Scientist: The target is a nucleoside 2-deoxyribosyltransferase-like protein from Paenibacillus: MLSVIVLGFRMEDVVNIPEIAWAFPDTSASSSLSGREYALIVDKMVDQADVVLVNLQRTGFSCTEVVVMHQAFKQHKFILGVGVQASEPLIDSFVSKQVVELSSAIQHMQKHYMLISQS

The starting nanobody, numbered sequentially, is: QVQLQESGGGLVQPGGSLRLSCAASGRIFYINLVSWFRQAPGKEREFVAVAMLSFGITFYADSVQGRFTVSRDDAKNTVYLQMNSLKPEDTAVYYCAIEVIDPGGDGTLYWGQGTQVTVSS

This is the structural model for those sequences.
């Protein structure tokens, strides 16, 4: 099971793949939790993640998204970016690999999962 | 529309166990978060547990850590709260809340009606 945090893609943009568990940290879920409780969940989410999938073809990132990317970067997690974000060098510096489009990112993740299972 | 049906509450002696159920029905695209809250008479609703079960993440209030366990049955869209070693201070109305992600990526939080748990001799 590959655990993937999704930043900046809608659920309909990511195909339901049985081998991938998806997490969406930047939602309205915090309306039922205190900010501290939600921050602890985000921290655990990054700890469990294998990949952070990020849409770079955007004009801005939320505080939650930047925190997730920074924490994942510090933990040496694989951060897979879709597109190029030339106007935000710090964000680009967190990214482990960039691909042109989402389908290429999904293919890369499936290929990595298959290589692990074929050991 | 998602509807939540809670069950499993009741009267139990101190040290006893109960399992609460929260059955979800309707159009359920993707469950992101599951949580349990409780409210004792004259008090504010308090956090009990939260889970992102697809990631194997659970987090509990200090007062219930080690006694309560969240789980789910994906085949039935049902979430459980297993409550062991119950204490009189656990007496409250228990609510489940489920965040469902719609196709557009927004989460909607749905609440159950609540189920009464009474721990008394």
């Amino acid at each position: 099971m590959l655990s993937v945090i999704v930043l900046g893609f809608r659920m309909e943009d990511v195909v339901n793949i049985p081998e991938i568990a998806w997490a969406f940290p930047d939602t309205s879920a915090s309306s039922s939790l205190s900010g501290r409780e939600y921050a602890l969940i985000v921290d655990k989410m990054v700890d469990q993640a294998d990949v952070v999938l990020v849409n770079l073809q955007r004009t801005g990132f939320s505080c939650t998204e930047v925190v997730v990317m920074h924490q994942a970067f510090k933990q040496h997690k694989f951060i897979l970016g879709v597109g190029v974000q030339a106007s935000e060098p710090l964000i680009d510096s967190f990214v482990s690999k960039q691909v042109v489009e989402l389908s290429s990112a999904i293919q890369h993740m499936q290929k990595h999962y298959m290589l692990i299972s074929q050991s | 529309q998602v509807q939540l049906q809670e069950s499993g509450g009741g009267l139990v002696q101190p040290g006893g166990s109960l399992r609460l159920s929260c059955a979800a029905s309707g159009r359920i695209f993707y469950i992101n978060l599951v949580s349990w809250f409780r409210q004792a008479p004259g008090k504010e609703r308090e956090f009990v547990a939260v889970a992102m079960l697809s990631f194997g993440i659970t987090f509990y209030a200090d007062s219930v850590q080690g006694r309560f366990t969240v789980s789910r049955d994906d085949a039935k869209n049902t979430v459980y709260l297993q409550m062991n070693s119950l204490k009189p201070e656990d007496t409250a109305v228990y609510y489940c809340a489920i965040e469902v992600i719609d196709p557009g990526g927004d989460g909607t939080l749905y609440w159950g009606q609540g189920t009464q748990v009474t721990v008394s001799s």

Colleague: All structures and binding outcomes here are computed predictions, not laboratory measurements.

Scientist: What does I101F do in CDR3?

Colleague: Predicted binding is about the same, so Ile101 stays. The ring trades the target's Thr27 for Met11 and Phe24, while the binder's Tyr30 loses its packing on Trp22 and Phe24. Gains and losses may cancel.

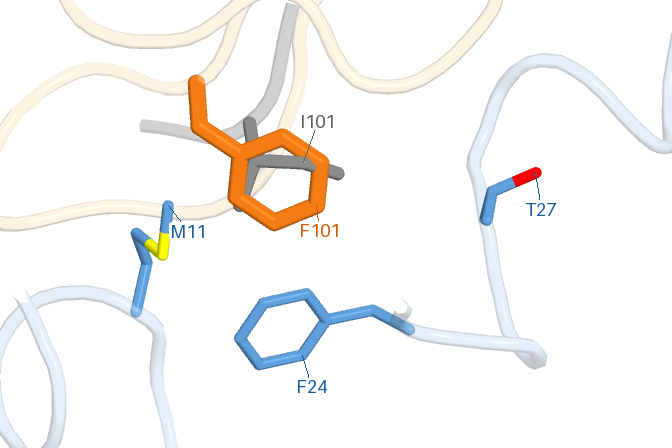
I101F beside target Met11, Phe24 and Thr27, with the old side chain gray, the new one orange and target residues blue. Only one of the repeated predictions is pictured each time, with dashes for its possible hydrogen bonds; some don't hold up in repeat predictions, and the text doesn't count them.

Scientist: And S35V in CDR1?

Colleague: It performs comparably in silico and is dropped. Serine grazes target Ser32, whereas valine rests against target Leu33. The binder's Val50 loses that same leucine, so one contact seems to replace another.

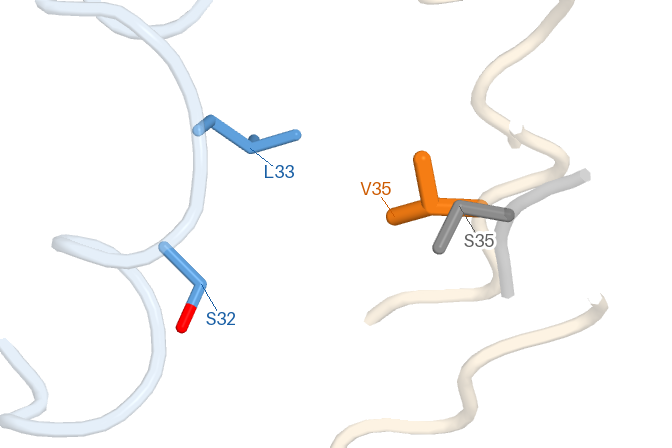
S35V with target Ser32 and Leu33.

Scientist: How about M52L in CDR2?

Colleague: Predicted binding hardly changes, and Met52 stays. Methionine reaches target Ala23 and Met45, while the shorter leucine keeps only Met45, apparently at little cost.

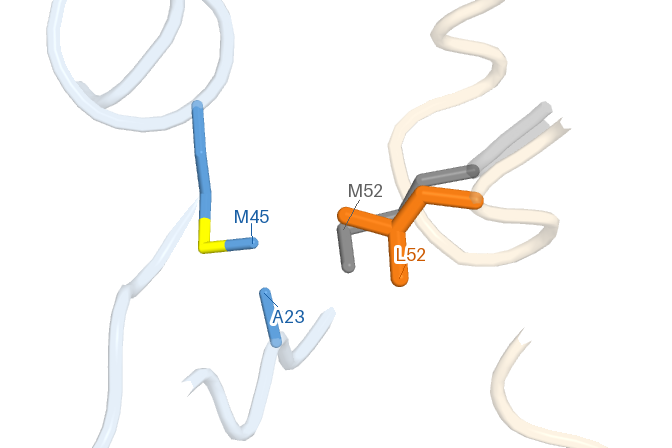
M52L with target Ala23 and Met45.

Scientist: What about F59I, also in CDR2?

Colleague: That variant is predicted to bind more tightly and becomes the best design so far. Isoleucine keeps the ring's contacts with target Leu40 and Ile41 and adds Lys44. A compact, branched side chain may fit this helix better, reaching the nonpolar part of the lysine.

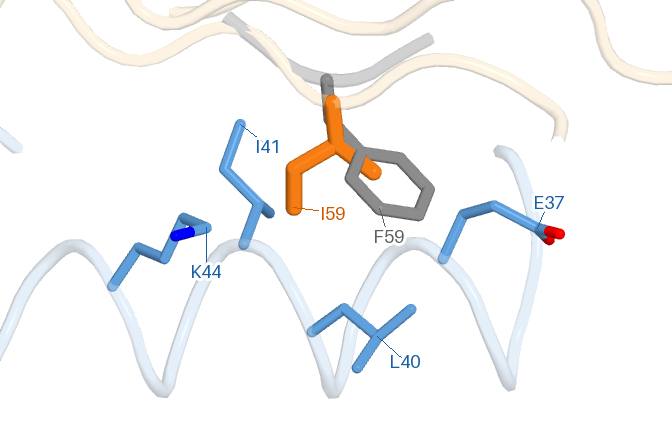
F59I with target Glu37, Leu40, Ile41 and Lys44.

Scientist: From there, what does L33D do in CDR1?

Colleague: It gives a poorer predicted binder, so the leucine stays. The binder's Leu33 only brushes target Ser30, Leu33, Ile41 and Met45, and aspartate makes no lasting contact. A charge is probably unwelcome beside this largely hydrophobic surface.

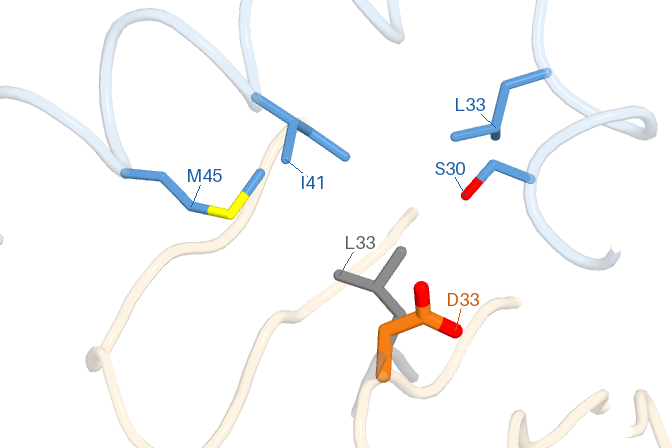
Binder mutation L33D with target Ser30, Leu33, Ile41 and Met45.

Scientist: And V50D/D106E, in CDR2 and CDR3?

Colleague: The pair underperforms by a wide margin in silico and is discarded. Val50 sits against target Leu33 and Ile41, while aspartate keeps only Ile41. Glu106 loses the hydrogen bond from Asp106 to target Ser28. Placing a charge against hydrophobic residues is a plausible cost, but the two effects are not separated.

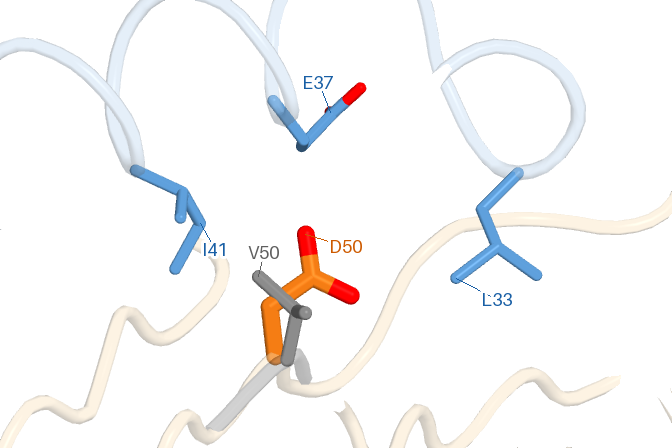
V50D with target Leu33, Glu37 and Ile41.

Scientist: What happens with G107A in CDR3?

Colleague: It is predicted to bind more weakly, so Gly107 stays. Glycine skims target Thr27, Ser28 and Ala29, and alanine presses against Thr27. Those contacts don't explain the loss, though the loop may need glycine's flexibility.

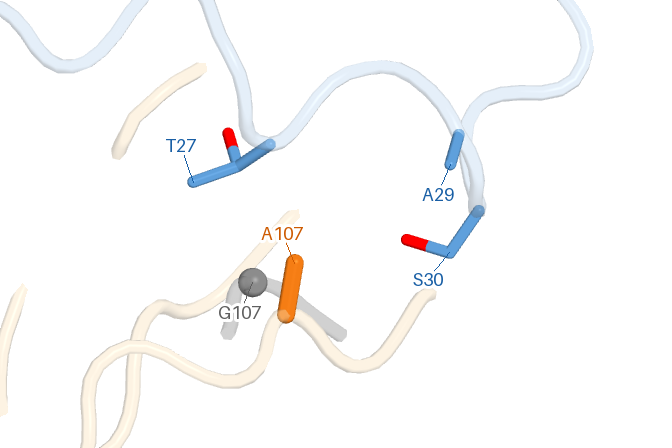
G107A with target Thr27, Ala29 and Ser30.

Scientist: How does F55T fare in CDR2?

Colleague: It is a much poorer predicted binder and is set aside. Phe55 lies between the target's strands, at Ser3, Val4, Ile5, Ala21 and Ala23, and its Met45 and Ala49. Threonine leaves only a backbone hydrogen bond to Gln48, and the binder's Tyr30 and Met52 lose packing too. The ring appears to anchor this region.

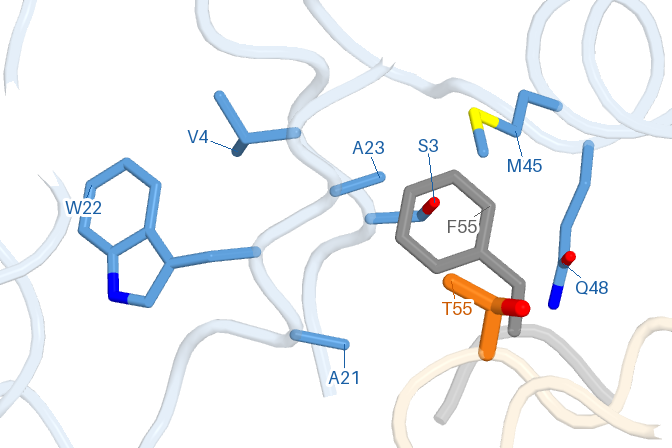
F55T with target Ser3, Val4, Ala21, Trp22, Ala23, Met45 and Gln48.

Scientist: And Y30T/F55Y, in CDR1 and CDR2?

Colleague: This variant underperforms in silico, so neither mutation is kept. Thr30 retains target Met11 but gives up tyrosine's packing on Trp22 and Phe24 and its hydrogen bond to the Trp22 backbone. Tyr55 gains hydrogen bonds to target Met45, Gln48 and Ala49 but loses Val4 and Ile5. Either mutation could be responsible.

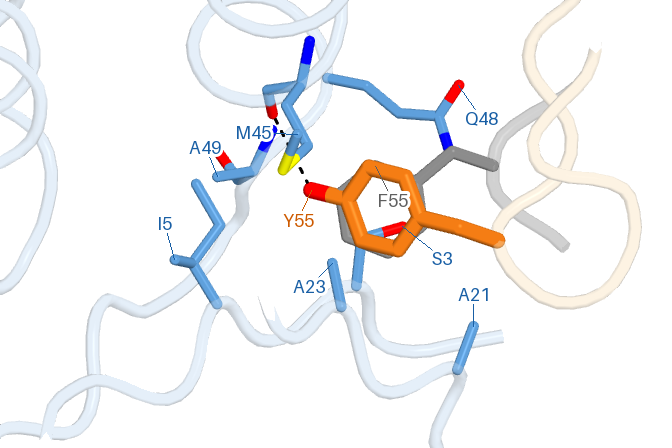
F55Y with target Ser3, Ile5, Ala21, Ala23, Met45, Gln48 and Ala49.

Scientist: What about F55W/I59F, both in CDR2?

Colleague: Predicted binding is weaker, and both are dropped. Trp55 keeps phenylalanine's partners, adds target Trp22 and Gln48, and hydrogen-bonds to the Ala21 backbone. Phe59 holds Leu40 but loses Ile41 and Lys44. Undoing the favorable F59I may account for the decline, so tryptophan's own effect is unclear.

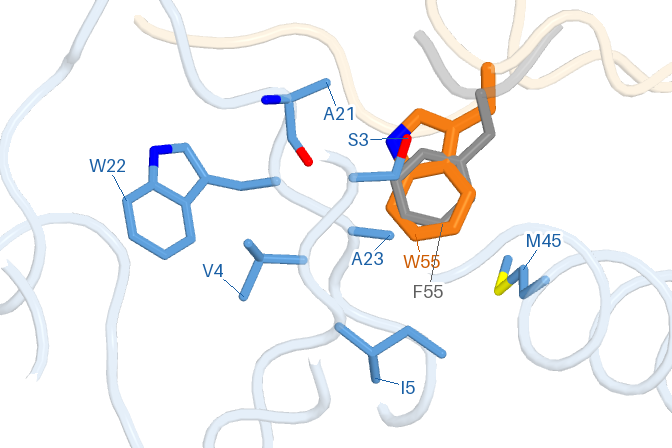
F55W with target Ser3, Val4, Ile5, Ala21, Trp22, Ala23 and Met45.

Scientist: What does F55G do?

Colleague: It is predicted to bind far more weakly, and Phe55 stays. Without a side chain to fill the space between the target's strands and Met45, the binder has no reliable modelled placement. That supports the ring's role as an anchor.

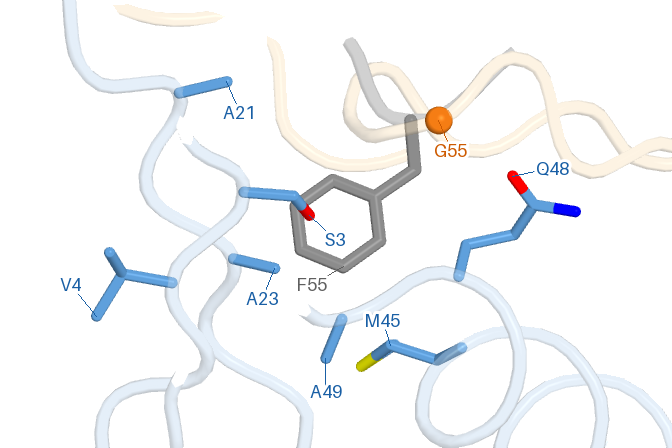
F55G with target Ser3, Val4, Ala21, Ala23, Met45, Gln48 and Ala49.

Scientist: And N32Q/D106E, in CDR1 and CDR3?

Colleague: This pair outperforms the best design so far in silico and replaces it. Like asparagine, Gln32 rests against target Phe24 and hydrogen-bonds to its backbone. Glu106 merely grazes target Ser28, losing aspartate's hydrogen bond. Elsewhere, the binder's Pro103 gains a backbone hydrogen bond with Met11 and packing on Glu12, although Tyr30 and Ile101 lose some packing. CDR3 may settle better, but neither mutation can be credited alone.

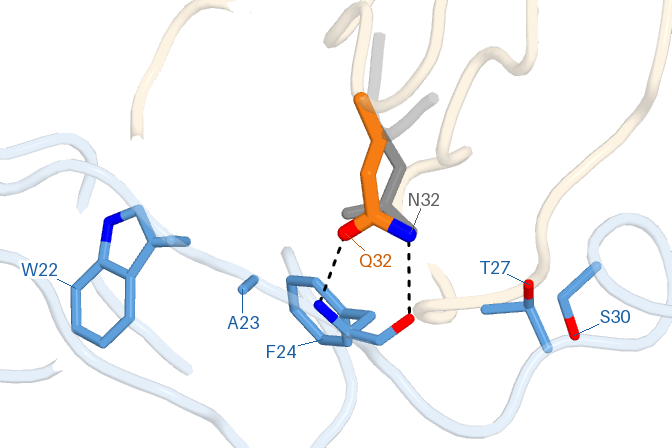
N32Q with target Trp22, Ala23, Phe24, Thr27 and Ser30.

Scientist: How about F55S/D102P, in CDR2 and CDR3?

Colleague: It is a far poorer predicted binder and is not kept. The complex becomes too uncertain to read new contacts. Asp102 only brushes target Met11, whereas Phe55 packs extensively around Ala21, Ala23 and Met45. Losing the ring probably suffices, given F55T and F55G, though proline could also distort CDR3.

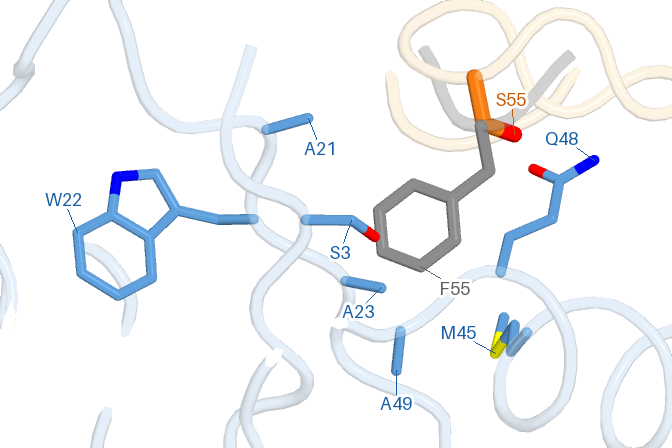
F55S with target Ser3, Ala21, Trp22, Ala23, Met45, Gln48 and Ala49.

Scientist: What about F29L in CDR1?

Colleague: Predicted binding is essentially unchanged, so Phe29 remains. The ring rests on target Met11, while leucine hardly reaches it, suggesting this contact contributes little.

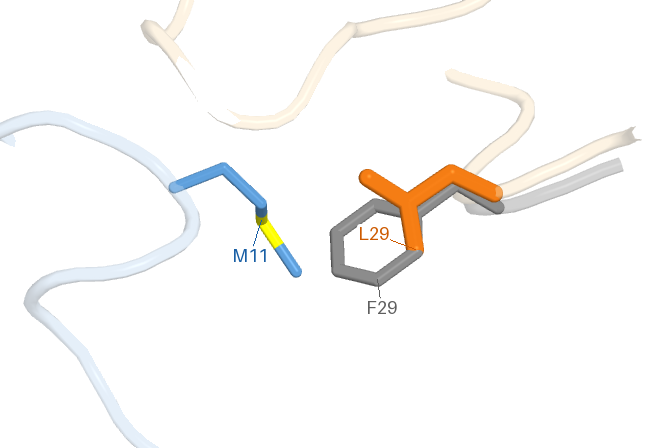
F29L with target Met11.

Scientist: And E99Q in CDR3?

Colleague: It is a better predicted binder and becomes the best design so far. Glutamate hydrogen-bonds to target Thr27 and touches Ala29. Glutamine keeps that bond, adds others to the Thr27 backbone and Ser30, and packs against Ser30 instead. Its amide can donate hydrogen bonds as well as accept them, which likely suits this polar loop. The binder's Gln32 also gains a hydrogen bond to Thr27.

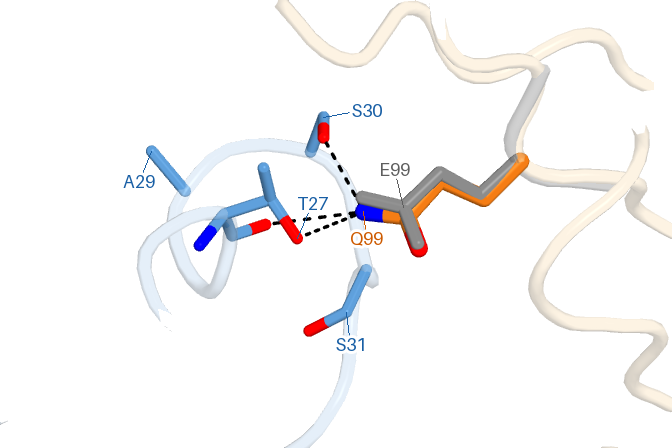
E99Q with target Thr27, Ala29, Ser30 and Ser31.

Scientist: What does V50M do in CDR2?

Colleague: It is predicted to bind more weakly, so Val50 stays. Methionine keeps target Ile41 but swaps Leu33 for Lys44, and the binder shifts. Its Tyr30 loses hold of target Trp22, and its Gln32 loses the bond to Thr27. The longer side chain may push these contacts out of alignment.

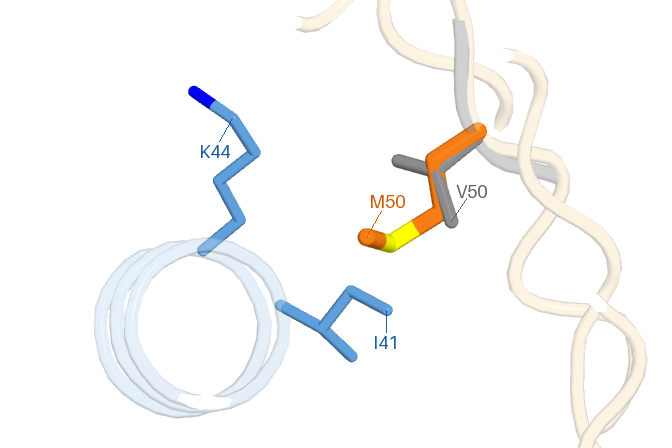
V50M with target Ile41 and Lys44, with the old binder overlaid on the new pose.

Scientist: Which design is best overall?

Colleague: The one carrying N32Q/F59I/E99Q/D106E, a far better predicted binder than the start, with a confidently modelled interface: QVQLQESGGGLVQPGGSLRLSCAASGRIFYIQLVSWFRQAPGKEREFVAVAMLSFGITIYADSVQGRFTVSRDDAKNTVYLQMNSLKPEDTAVYYCAIQVIDPGGEGTLYWGQGTQVTVSS

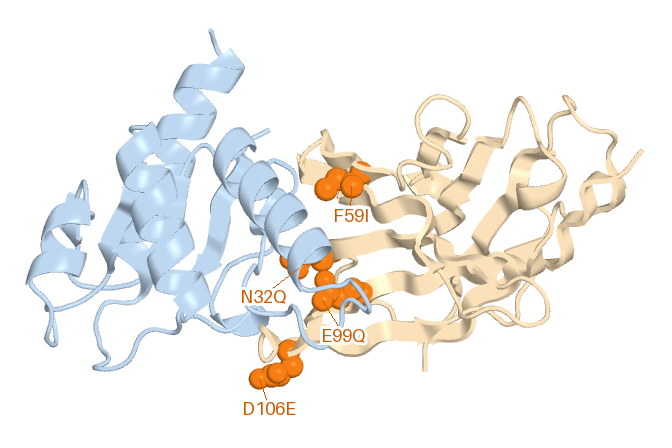
The final complex, with the target pale blue, the binder pale orange and side chains that differ from the start as orange spheres.

Scientist: So what does this target want from a binder?

Colleague: The predictions favor a hydrophobic CDR2, anchored by Phe55 among target Ala21, Ala23 and Met45. Along the target's helix, they favor compact side chains: Val50 against Ile41, and Ile59 against Leu40, Ile41 and Lys44. The binder's Met52, Ile57 and framework Phe47 extend that surface.

On the polar side, they favor neutral Gln99 against target Thr27 and Ser30. The binder's Tyr30, Gln32 and Pro103 add hydrogen bonds to the target's backbone, though their individual worth is not isolated.

In the binder, they disfavor small residues at 55, aspartate at 33 and probably at 50, methionine at 50, and alanine in place of Gly107. Extra contacts alone do not guarantee tighter predicted binding.